A phenylalanine, third residue from the C-terminus, puts an aromatic ring at one side of this site, next to a strand of mostly hydrophobic and aromatic residues. The target is an HTH LytTR-type domain-containing protein from Chitinophaga caeni, and the binder is a 78-residue minibinder. Every structure and binding effect here is a computed prediction, and nothing has been measured.

Target sequence: MSSRISYFYRDGNNVFIRLITGDDYILNQSLDAIETRLDNRYFFRVTRYMIANHDAIIAYHPLKHGKLGLTLRPEYREPVYVSKPTARKFKQWFEV

Starting binder: QRVRFTIEIVELARNPLLKITIVSESGDREEFFLPMNPGPGDLDAFLDAVRAIMGLSDEDLEELRRAIERAQEEFRRQ

Here is the predicted structure of the unmutated complex.
């Protein structure tokens, strides 16, 4: 079975892996710990509560005040924004 | 013209993007950046996001889909 990770996200006190299928699995690790283990060519900390796979990001769109909105596969339950301080690094990472 | 959109190829490094500019009937203008080679179903998900953000009709979204597909095909021929 080839289940690909779309993103890791924090919800309350728990961290989850979400697969491209939409299935969730719980982890007993912080996003900070997970981030240090991931290949940064393929994963990016898009916001404090989410690390996304490059392939899970369908599109981005500029917003007011220098933020970016993301279109994710699968869709997350609420809008996901890249902050202004992070936006340039995100674009450089996503476009390479 | 009711809804207008333009599609440009942004060729950076090895991951080309489509820059899609959409101007709604109300004059609201948004830009979207979509990879040239999206995965299966990603174009459908993108169009759903555009519908949610801009409120375009099904007719306008289908026209946008066709324009995106043409731009992707033209890129492959080059």
């Amino acid at each position: 079975m080839s289940s690909r990770i779309s993103y890791f996200y924090r919800d309350g006190n728990n961290v989850f892996i979400r697969l491209i299928t939409g299935d969730d699995y719980i982890l007993n690790q912080s996003l900070d710990a997970i981030e240090t283990r991931l290949d940064n060519r393929y994963f990016f900390r898009v916001t404090r509560y989410m690390i996304a796979n490059h392939d899970a990001i369908i599109a981005y769109h500029p917003l007011k005040h220098g933020k970016l909105g993301l279109t994710l596969r699968p869709e997350y339950r609420e809008p996901v924004y890249v902050s202004k301080p992070t936006a340039r690094k995100f674009k450089q990472w996503f476009e390479v | 013209q009711r809804v207008r959109f333009t599609i440009e190829i942004v060729e950076l490094a090895r991951n080309p993007l489509l820059k899609i500019t959409i101007v709604s009937e109300s004059g609201d203008r948004e830009e979207f950046f979509l990879p040239m080679n999206p995965g299966p179903g990603d174009l459908d998900a993108f169009l759903d996001a555009v519908r949610a953000i801009m409120g375009l009709s099904d007719e306008d979204l289908e026209e946008l889909r066709r324009a995106i597909e043409r731009a992707q095909e033209e890129f492959r021929r080059q």

Each variant makes one substitution in the incumbent, meaning the best design so far. That is initially the starting binder, which the modelling cannot place reliably on the target.

## Variant 1: F32Q

With F32Q, predicted binding comes out weaker than for the incumbent. An aromatic ring on the binder's third strand gives way to a polar amide. Neither design settles on the target, so I can only suggest that the hydrophobic surface is missed. F32 stays.

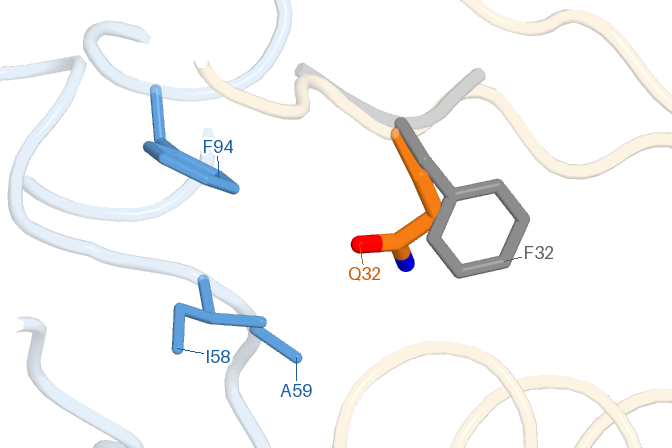
F32Q near target I58, A59 and F94, with the old binder laid onto the new pose, the old side chain gray, the new one orange and target residues blue. Each close-up shows one of several predicted models, with close polar atoms joined by dashes; some don't hold up in repeat predictions, and the text doesn't count them.

## Variant 2: L34A

What L34A does, basically, is reduce predicted binding. Cutting this third-strand leucine back to a methyl group removes nonpolar bulk that might serve either the fold or an interface. With the placement still uncertain, I can't tell which. L34 is kept.

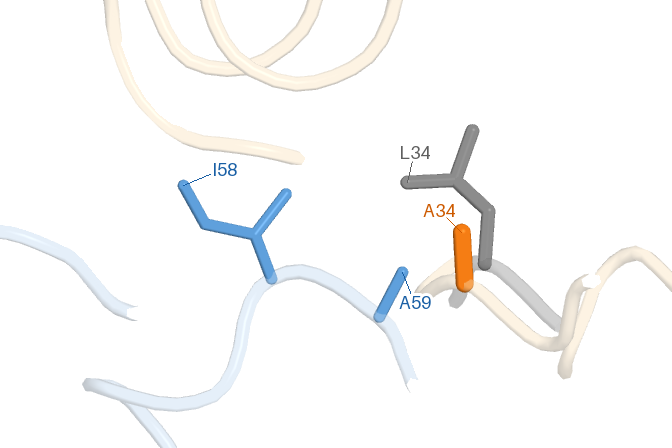
L34A with target residues I58 and A59.

## Variant 3: E30L

The complex between the target and the E30L variant is predicted to be less tight than the incumbent's. Here the third strand trades a negative charge for a greasy side chain. No dependable pose emerges to explain the loss, and the glutamate stays.

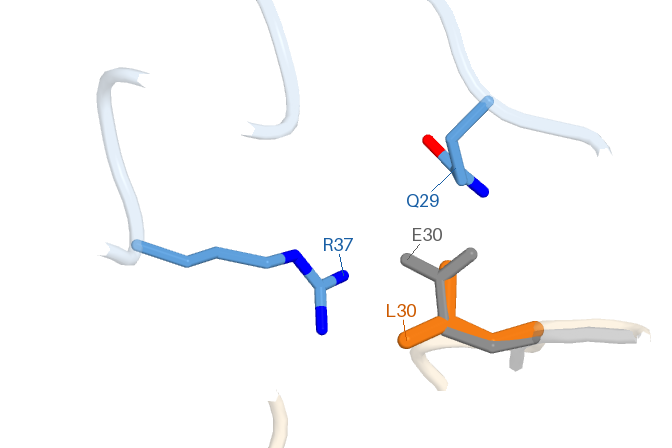
E30L near target Q29 and R37, with the old binder superposed on the new pose.

## Variant 4: L17Y

With L17Y, modelled binding is weaker than the incumbent's. Tyrosine brings a rigid ring and a hydroxyl to the binder's second strand. It may fit less well than leucine, though there are no trustworthy contacts to check that against. L17 remains.

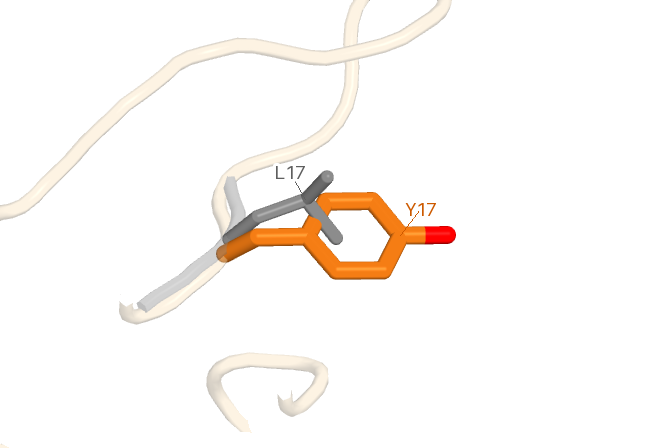
L17Y with the old binder overlaid on the new pose and no target residue close enough to draw.

## Variant 5: I53F

I53F essentially leaves predicted binding as it was. This position in the binder's first helix stays hydrophobic while becoming larger and aromatic. The docking remains unresolved, and the substitution is not adopted.

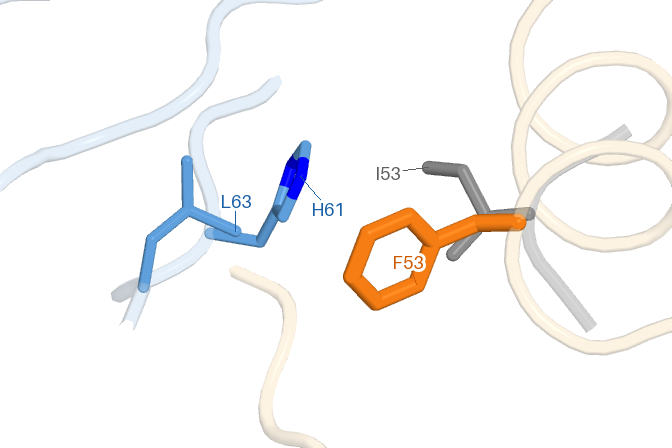
I53F with target residues H61 and L63.

## Variant 6: E31Q

The E31Q variant is expected to bind about as tightly as the incumbent. Glutamine keeps the shape of this third-strand glutamate without its charge, which seems to matter little while the binder has no defined seat. The incumbent stands.

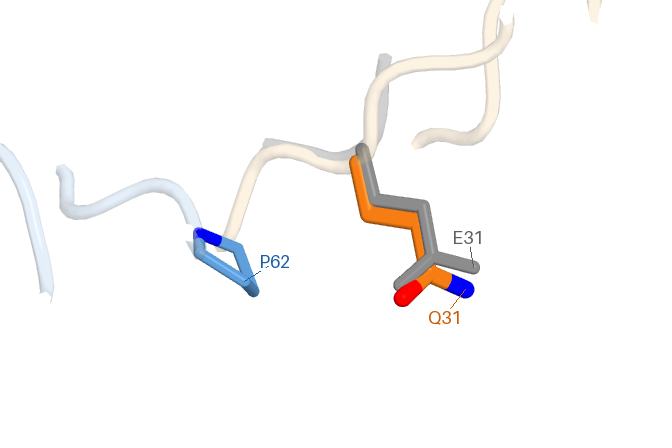
E31Q with target residue P62.

## Variant 7: D42W

With D42W, computed binding comes out about equal to the incumbent's. Replacing a small acid in the first helix with a bulky indole is a drastic chemical change, yet it yields no convincing pose. D42 is retained.

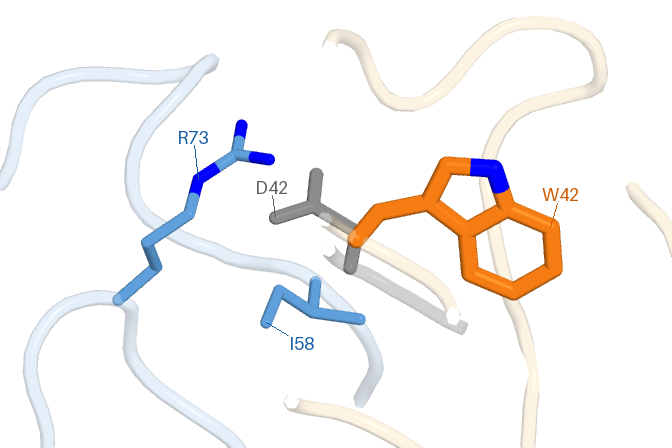
D42W with target residues I58 and R73.

## Variant 8: D42L

The effect of D42L is to lower predicted binding, again without a reliable placement. Loss of the charge can't be the whole explanation, since tryptophan removes it too and is tolerated. Neither hydrophobic replacement improves on aspartate, so it stays.

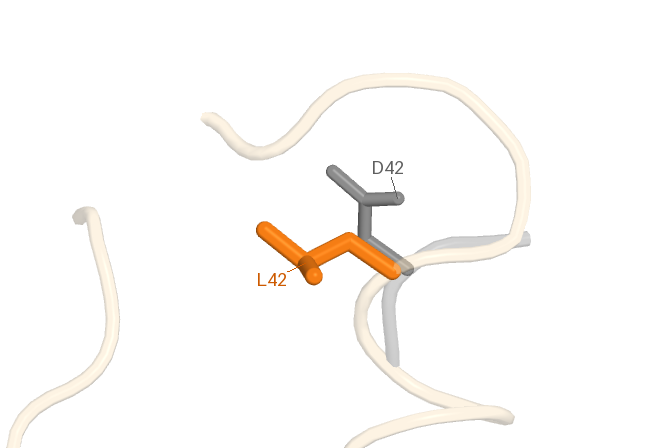
D42L with the old binder laid onto the new pose and no target residue within drawing range.

## Variant 9: A45I

The A45I variant is predicted to bind more tightly than the incumbent, and it takes over. With alanine at this first-helix position there is no credible pose. With isoleucine there is one, and the new side chain rests against target I58 and R73.

My reading is that the branched hydrocarbon reaches a surface that a methyl group cannot. I58 is a natural nonpolar partner, and arginine, despite its charged tip, has an aliphatic stem that can also accept such a contact.

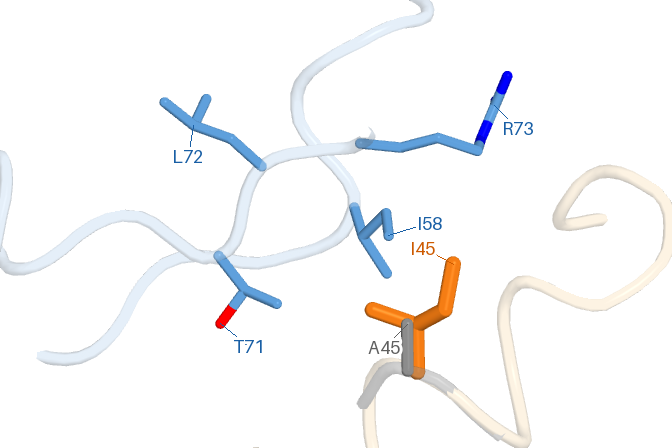
A45I with target residues I58, T71, L72 and R73.

## Variant 10: P35K

With P35K, predicted binding comes out far stronger than for the incumbent, so it is carried forward alongside A45I. The proline, on the third strand, only leans on target F94. Lysine keeps that contact, lies against H54, and hydrogen-bonds to the target's H54 side chain and to the backbone of H54 and I57. Its own backbone also forms a hydrogen bond with that of target I58.

Two things probably help. Proline has no backbone NH and pairs poorly with a neighbouring strand, a restriction lysine lifts. Lysine also offers a long nonpolar stem ending in an amine that can donate to carbonyl oxygens. This variant can't separate those contributions.

The interface grows elsewhere too: binder N15 hydrogen-bonds to the backbone of target V96, binder L17 meets F94, and binder L34 meets A59.

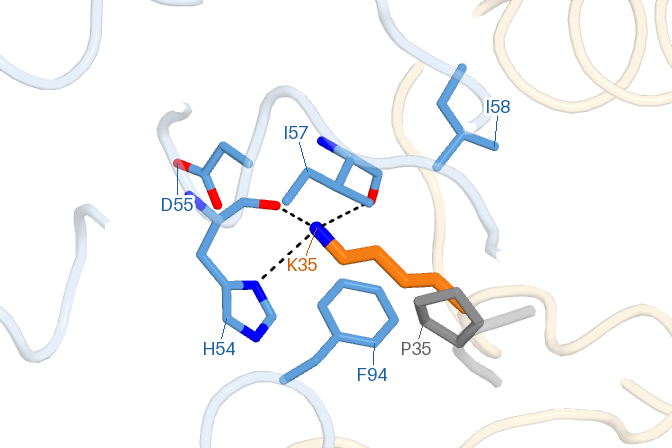
P35K with target residues H54, D55, I57, I58 and F94.

## Variant 11: R14W

In the model, R14W leaves binding roughly where it was. The arginine, in a binder loop, touches the target's terminal V96, whereas tryptophan finds no lasting partner. That suggests the side-chain contact is worth little. R14 stays.

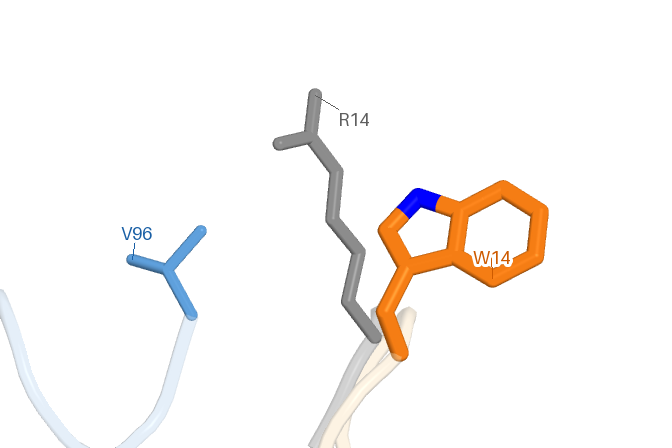
R14W with target residue V96.

## Variant 12: I45Y

The complex with the I45Y variant is modelled as less tight than the incumbent's. Tyrosine still touches target I58 but loses isoleucine's contact with R73, and a new contact between binder K35 and I58 doesn't make up the difference. Taken with alanine, this points to a spot that suits a medium-sized aliphatic group better than a tiny one or a long, flat ring. I45 is kept.

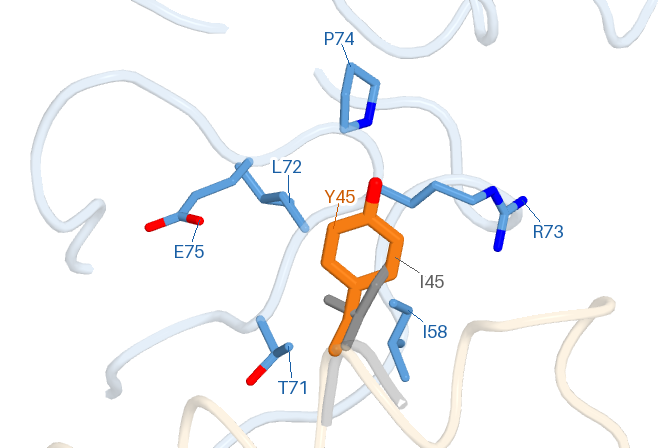
I45Y with target residues I58, T71, L72, R73, P74 and E75.

## Variant 13: I53D

With I53D, expected binding is stronger than the incumbent's, and this variant replaces it. Isoleucine in the first helix sits against target H61, while aspartate only grazes it, so the contacts don't explain the gain.

Perhaps a small polar group is more comfortable at this edge of the interface. That would fit phenylalanine bringing no benefit here, although that variant comes from an earlier, unsettled background.

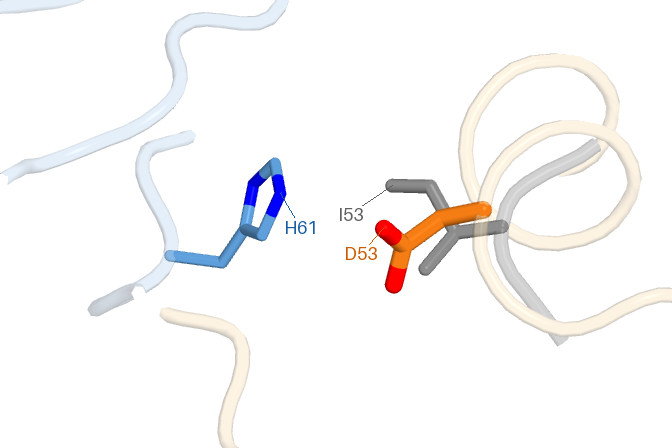
I53D with target residue H61.

## Variant 14: F5E

What F5E does is weaken predicted binding. Neither residue at this first-strand position makes a persistent target contact. The likely cause is therefore indirect: phenylalanine may support the binder's core, where a charge would be costly. F5 remains.

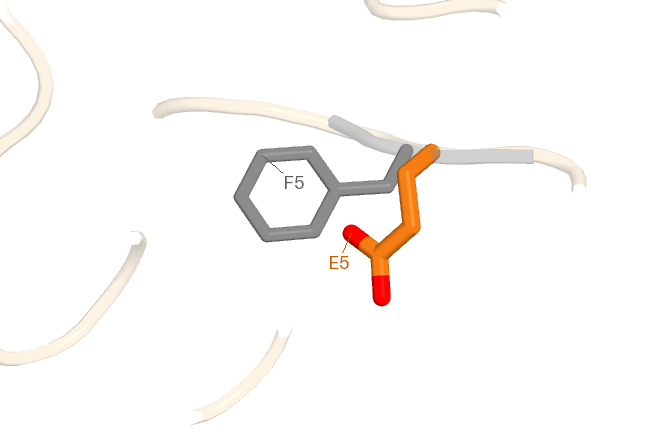
F5E, with no target residue near enough to be drawn.

## Variant 15: L12K

The L12K variant should, by prediction, bind about as tightly as the incumbent. Both side chains lie against target E95 from a binder loop. You might expect lysine to pair with that glutamate, but no salt bridge appears, and its stem may simply stand in for leucine. L12 is retained.

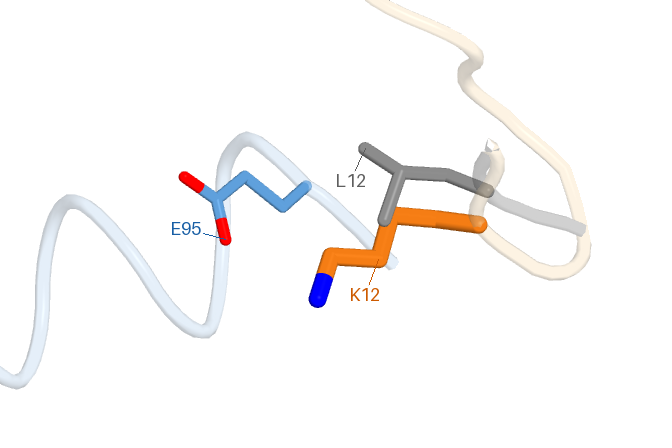
L12K with target residue E95.

## Variant 16: F33V

With F33V, computed binding falls below the incumbent's. Valine preserves the third strand's backbone hydrogen bond to target Y60 and still touches that residue, but it no longer reaches P62. Binder L17 also loses target F94, while binder L12 picks up V96.

Valine is a good strand former, so the problem is probably reach: phenylalanine can span both the tyrosine and the proline ring. F33 stays.

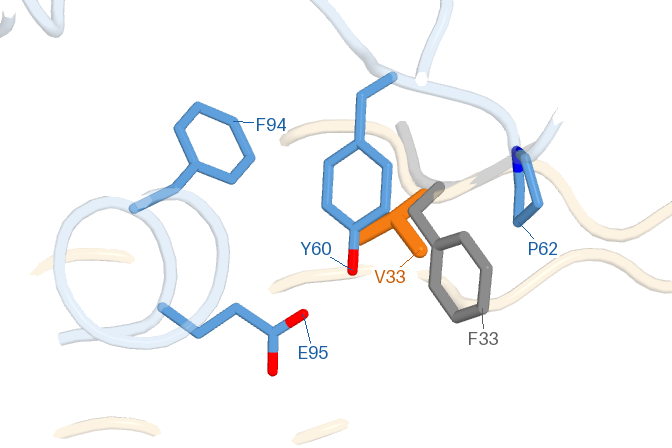
F33V with target residues Y60, P62, F94 and E95.

## The resulting design

The best design combines A45I, P35K and I53D. It is predicted to bind far better than the starting binder, and its interface is modelled with confidence.

Final binder: QRVRFTIEIVELARNPLLKITIVSESGDREEFFLKMNPGPGDLDIFLDAVRADMGLSDEDLEELRRAIERAQEEFRRQ

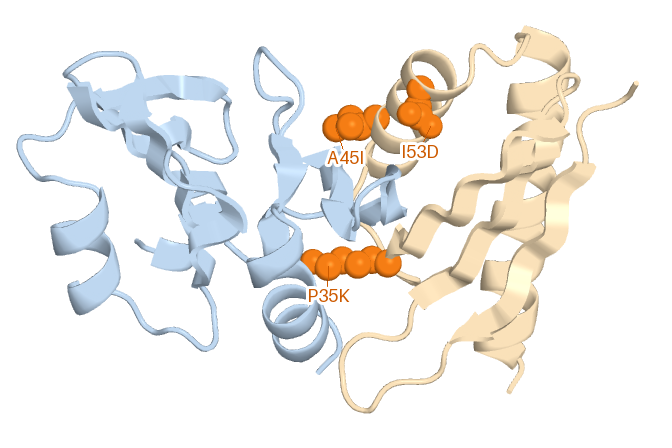
The final complex, with the target pale blue, the binder pale orange and side chains that differ from the start as orange spheres.

## What this target wants

The predictions favor a binder strand that pairs with the target's strand, through backbone hydrogen bonds from binder K35 to I58 and from binder F33 to Y60. Position 35 does best with lysine, which reaches target H54, I57 and F94. Position 33 favors an aromatic ring covering Y60 and P62. Keep large hydrophobics at binder 32 and 34, which in the final model contact target H61 and the I58/A59 pair, respectively.

On the binder helix, the predictions favor a branched aliphatic residue at 45 against target I58 and R73, and aspartate over isoleucine at 53. Binder D42 ends up in a salt bridge with R73, and binder F46 against A59, though neither is varied in this pose. At the target's C-terminus, binder L17 covers F94 and E95, and binder R14 and N15 hydrogen-bond to the V96 backbone. Side chains at binder 12 and 14 look more forgiving.

On the same computed evidence, avoid proline at binder 35, shrinking 33 or 34, alanine or tyrosine at 45, glutamine at 32, tyrosine at 17, leucine at 30 or 42, and glutamate in place of F5.